# A nanobody against 2-iminobutanoate/2-iminopropanoate deaminase

Target, the deaminase from Protostomia (possibly a single domain of it): MSSTKHTRRIISTTAGGRSKAPYSQAVQIDQTLYLSGAIGLDPSTGKFAGDTVQEQTRQALKNLGEVLKAAGASYHNVVKVNVFLQDMNDFSAMNEIYAEVFSERYPARSTVQVAGLPWNAKVEIEGIAVMGDIEEQ

Starting nanobody (VHH): QVQLVESGGGLVQAGGSLRLSCAASGSISDDNPMGWYRQAPGKQRELVAAIYIDGSTKYADSVKGRFTISRDNAKNTVYLQMNSLKPGDTAVYYCNLLDFDAYSAEDYWGQGTQVTVSS

The site consisted mostly of target loops. The binder's CDR3 lay along target Ala15 to Tyr23 and reached Pro118 and Trp119, CDR1 approached target Arg18, and CDR2 faced target Thr45 to Asp51. Residues are numbered sequentially along each chain, without an antibody numbering scheme.

Nothing was measured in an assay; all structures and effects on binding were computed predictions. Each candidate carried one swap and was compared with the parent sequence, meaning the best design up to that point.

## CDR3 beside target Pro118

In p.Asp107Ala, the binder gave up an aspartate that rested against target Pro118 and hydrogen-bonded to the backbone of Trp119. Once the swap was introduced, the predicted interaction weakened greatly, and aspartate stayed. Alanine only grazed target Trp119, and binder Ser29 lost its bond to the target's Arg18 backbone. A methyl side chain cannot hydrogen-bond, which probably left this end of CDR3 unanchored.

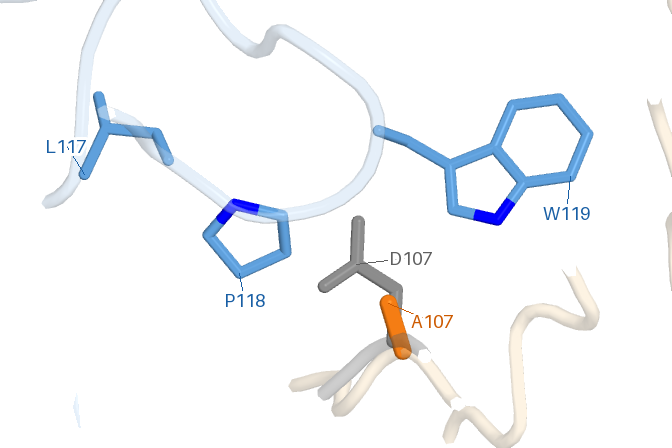
The p.Asp107Ala swap, with the old side chain in gray, the new one in orange, and target Leu117, Pro118 and Trp119 in blue. The close-ups each come from a single predicted structure, whose polar contacts are dashed; the text counts only contacts that most of the models share.

## The loop around target Arg18

The swap p.Asp101Glu lengthened a CDR3 residue that touched target Gly16, Gly17, Ser19 and Tyr23. It also hydrogen-bonded to the backbones of target Gly17 and Arg18 and, through its own backbone, to Tyr23. This form of the binder was predicted to grip more tightly and became the parent sequence. Glutamate bonded to the backbones of target Gly17, Arg18 and now Ser19, although the Tyr23 bond was lost. The extra methylene plausibly let the carboxylate settle better among the loop's amides.

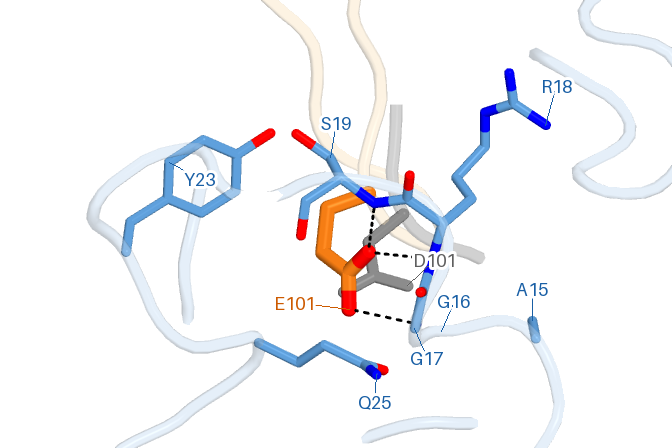
The p.Asp101Glu swap beside target Ala15 to Ser19, Tyr23 and Gln25.

In CDR1, p.Asp31Tyr replaced a salt-bridge partner of target Arg18. Adding it was expected to make binding much weaker, so it was dropped. Tyrosine leaned on the arginine, but binder Asn32, Ile53 and Phe100 all lost contacts with that residue. Besides removing a charge, the bulky ring may have disturbed how the arginine sat among them.

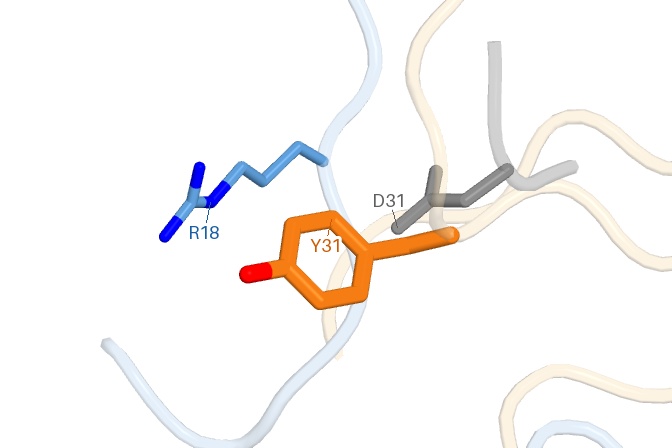
The p.Asp31Tyr swap beside target Arg18.

The p.Phe100Gly candidate removed a CDR3 ring nestled among target Arg18, Leu41, Pro43 and Gly46. The modelled interface was plausibly far less stable, and phenylalanine stayed. Glycine merely brushed target Ser19 and Tyr23, while binder Asp31, Asn32 and Ile53 lost interactions with target Arg18. The ring probably tied two target loops to the binder, whereas glycine left a gap and a more flexible backbone.

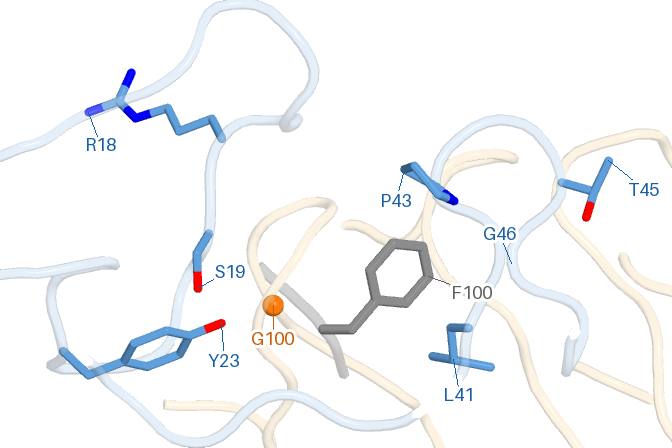
The p.Phe100Gly swap among target Arg18, Leu41, Pro43 and Gly46.

## CDR3 against target Trp119 and Tyr23

At the base of CDR3, p.Asn96Ala shortened a residue lying against target Trp119. With this swap, the predicted association seemed to improve, and Ala96 joined Glu101 in the parent sequence. Alanine still touched the tryptophan, to which binder Tyr52 gained a hydrogen bond, and binder Asp54 reached target Thr45. Binder Asp31 traded its salt bridge with target Arg18 for a bond from its own backbone, so that bridge appeared dispensable. A small nonpolar group may have suited the indole ring better than a polar amide.

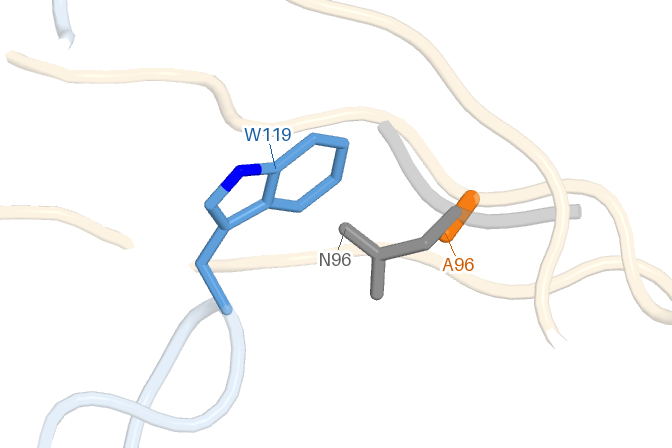
The p.Asn96Ala swap beside target Trp119.

The swap p.Ser104Tyr enlarged a CDR3 serine that touched target Tyr23, bonded to it through the binder backbone, and hydrogen-bonded to the backbone of target Gly37. Once it was introduced, the computed interaction weakened, and serine was retained. Tyrosine kept the Tyr23 contacts and pressed against target Ser36 and Gly37, but the Gly37 bond disappeared. The extra surface apparently did not repay the loss of a well-placed hydroxyl.

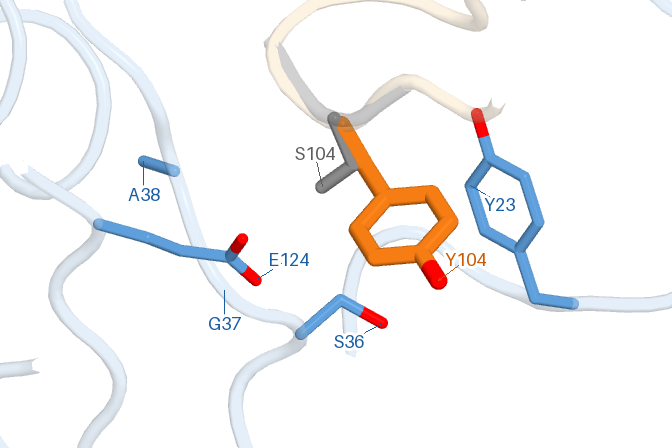
The p.Ser104Tyr swap near target Tyr23, Ser36, Gly37 and Ala38.

In p.Leu97Val, the residue replaced was a CDR3 leucine with only marginal contact to target Trp119. The valine form was predicted to grip far less tightly and was set aside. Valine was similarly peripheral, so direct contacts did not explain the drop. Elsewhere, the backbones of binder Asp31 and Phe100 lost their bonds to target Arg18, although the Asp31 salt bridge returned. The leucine may have supported the shape of CDR3.

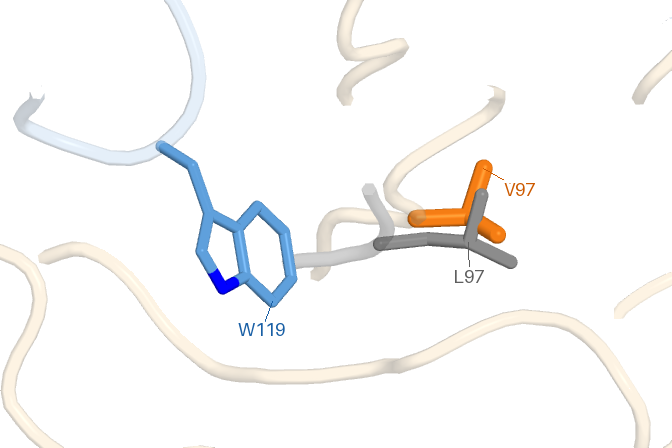
The p.Leu97Val swap near target Trp119.

The p.Ala96Val candidate put a larger side chain where the binder's alanine met target Trp119. Adding it was expected to make little difference to binding, so alanine remained. Valine kept the tryptophan contact, binder Pro33 gained one, and binder Glu101 lost some contact with target Ser19. The position seemed to have room for either small aliphatic residue.

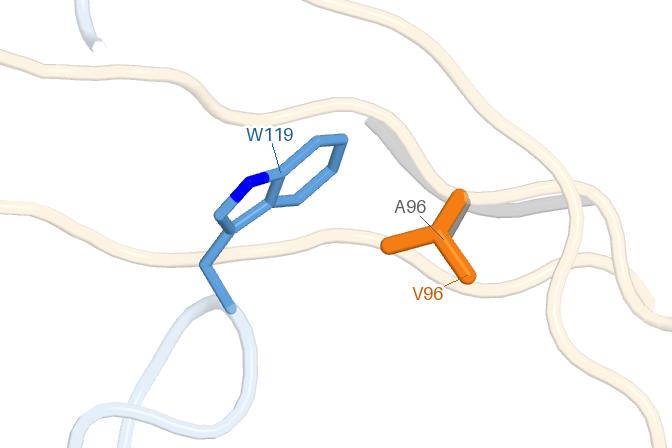
The p.Ala96Val swap beside target Trp119.

The swap p.Asp107Lys reversed the charge of the CDR3 residue that touched target Pro118 and bonded to the Trp119 backbone. The resulting interface was predicted to be far less stable, and the parent sequence stood. The binder could not be placed reliably, leaving its new contacts unknown. Like alanine, lysine has no side-chain acceptor for a backbone amide, which could account for both results.

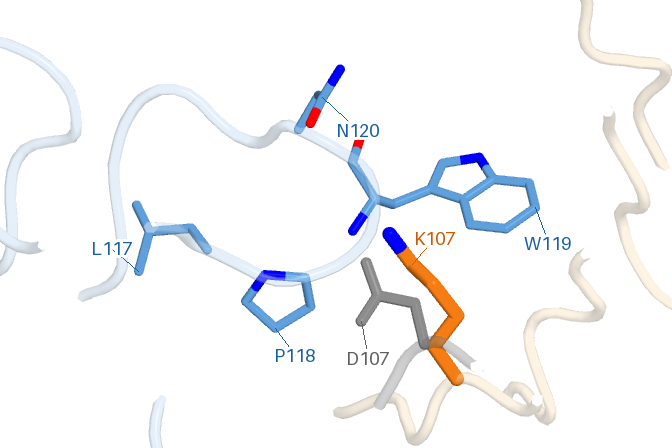
The p.Asp107Lys swap near target Leu117 to Asn120.

In p.Leu98Arg, a charged residue replaced a CDR3 leucine resting on target Trp119. With this swap, the modelled association seemed to deteriorate sharply, and leucine was kept. Arginine still lay against the tryptophan, but binder Ala96 lost its contact there and binder Tyr52 its hydrogen bond. The long, charged side chain probably disrupted a largely nonpolar cluster.

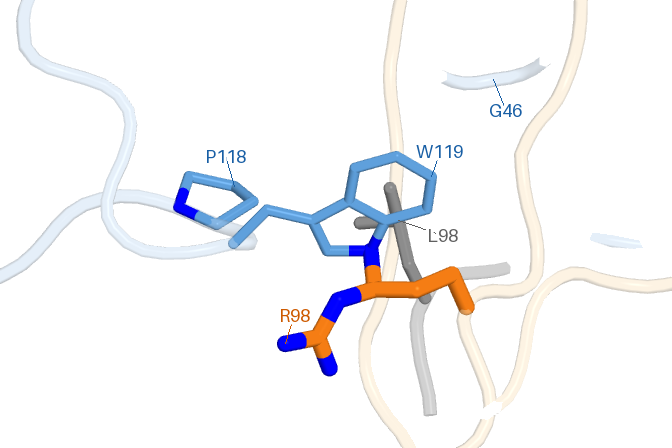
The p.Leu98Arg swap near target Gly46, Pro118 and Trp119.

## Between target Gly46 and Trp119

In CDR2, p.Tyr52Asp replaced a tyrosine that lay across target Gly46 and Lys47 and hydrogen-bonded to Trp119. Once aspartate was introduced, the predicted interaction weakened greatly, and the candidate was discarded. No dependable arrangement of the complex emerged. Although an acid might complement target Lys47, aspartate was probably too short to span the two loops.

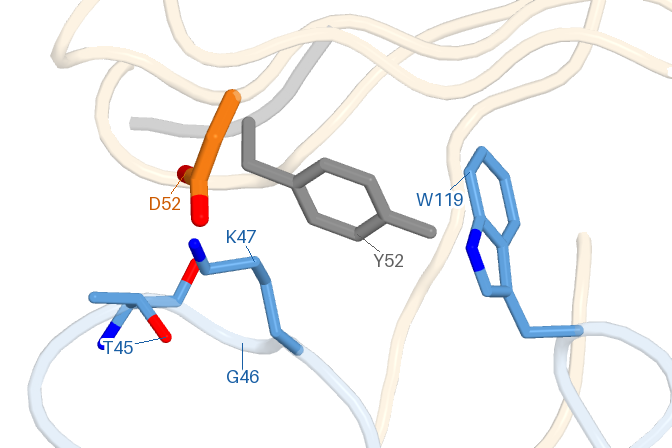
The p.Tyr52Asp variant laid onto the parent sequence's pose, near target Thr45, Gly46, Lys47 and Trp119.

The swap p.Tyr52Leu put an aliphatic side chain in place of the same bridging tyrosine. This form was predicted to grip much less tightly, so tyrosine stayed. Its placement was also too uncertain to assign contacts. Taken with aspartate, the result suggested that the position needed the ring's reach, its hydroxyl, or both.

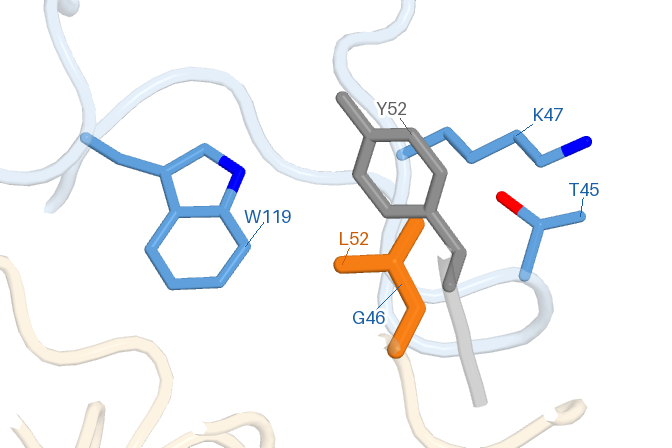
The p.Tyr52Leu swap near target Thr45, Gly46, Lys47 and Trp119.

In CDR1, p.Pro33Leu replaced a proline that only skimmed target Thr45, Gly46 and Trp119. Adding it was expected to make binding far weaker, and it was not carried forward. Leucine made fuller contact with target Gly46 and Trp119, but binder Tyr52 lost its bond to that tryptophan and binder Asp31 its bond to target Arg18. Leucine may have crowded its neighbors or loosened a loop that proline had held rigid.

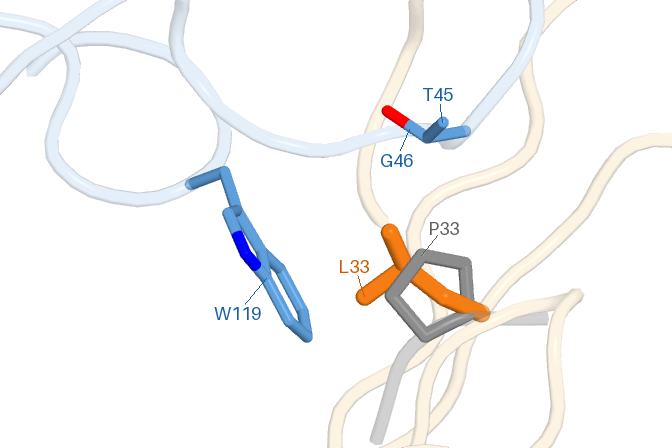
The p.Pro33Leu swap near target Thr45, Gly46 and Trp119.

## The flanks of CDR3

The p.Leu97Ile candidate exchanged the binder leucine at the fringe of target Trp119 for its isomer. The computed interface was plausibly much less stable, and leucine remained. Isoleucine hardly met the tryptophan either. Binder Phe100 gained a backbone bond with target Ser19, but both it and binder Asp31 again lost their backbone bonds to target Arg18. Isoleucine and valine both branch at the beta carbon, which may have shifted the loop.

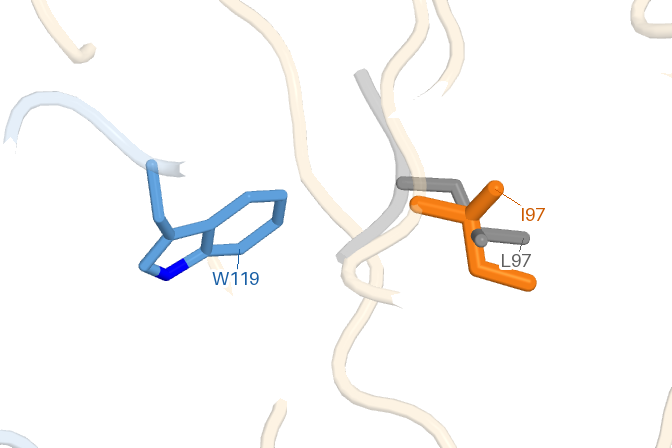
The p.Leu97Ile swap near target Trp119.

The swap p.Glu106Gln neutralized a binder residue lying against target Tyr23. With it, the predicted association seemed to hold, and the parent sequence was left unchanged. Glutamine made only glancing contact with target Ala21 and Pro118, suggesting that neither the charge nor the tyrosine contact contributed much.

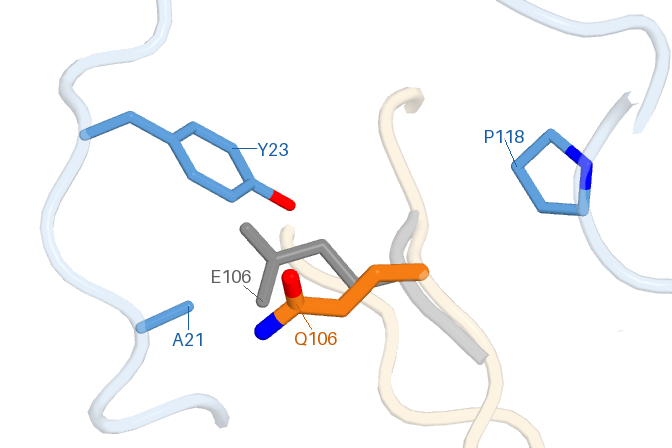
The p.Glu106Gln swap near target Ala21, Tyr23 and Pro118.

## The whole interface

The best design carried p.Asn96Ala and p.Asp101Glu. It was predicted to bind far better than the starting nanobody, and its interface was modelled with confidence.

Its sequence: QVQLVESGGGLVQAGGSLRLSCAASGSISDDNPMGWYRQAPGKQRELVAAIYIDGSTKYADSVKGRFTISRDNAKNTVYLQMNSLKPGDTAVYYCALLDFEAYSAEDYWGQGTQVTVSS

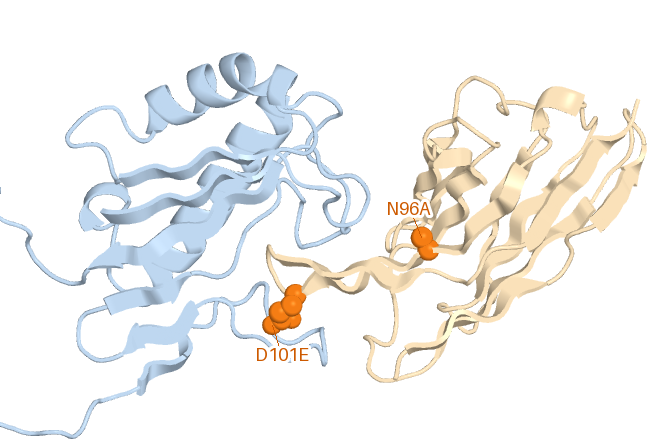
The whole complex, with the target in pale blue, the binder in pale orange, and the side chains from p.Asn96Ala and p.Asp101Glu as orange spheres.

The predictions favored binder side chains that could reach exposed target backbone: glutamate at 101 for Gly17 to Ser19, a small hydroxyl at 104 for Gly37, and aspartate at 107 for Trp119. They also favored the binder's aromatic Phe100 and Tyr52, each spanning two target loops. Against target Trp119, they preferred a small nonpolar residue at binder position 96 and leucine at 98, while position 106 accepted either glutamate or glutamine.

In the binder, the predictions argued against bulky rings at 31 and 104, positive charge at 98 and 107, and trimming the side chains at 52, 100 and 107. They also disfavored beta branching at 97 and leucine in place of Pro33, positions that had little direct contact with the target but probably shaped the binding loops.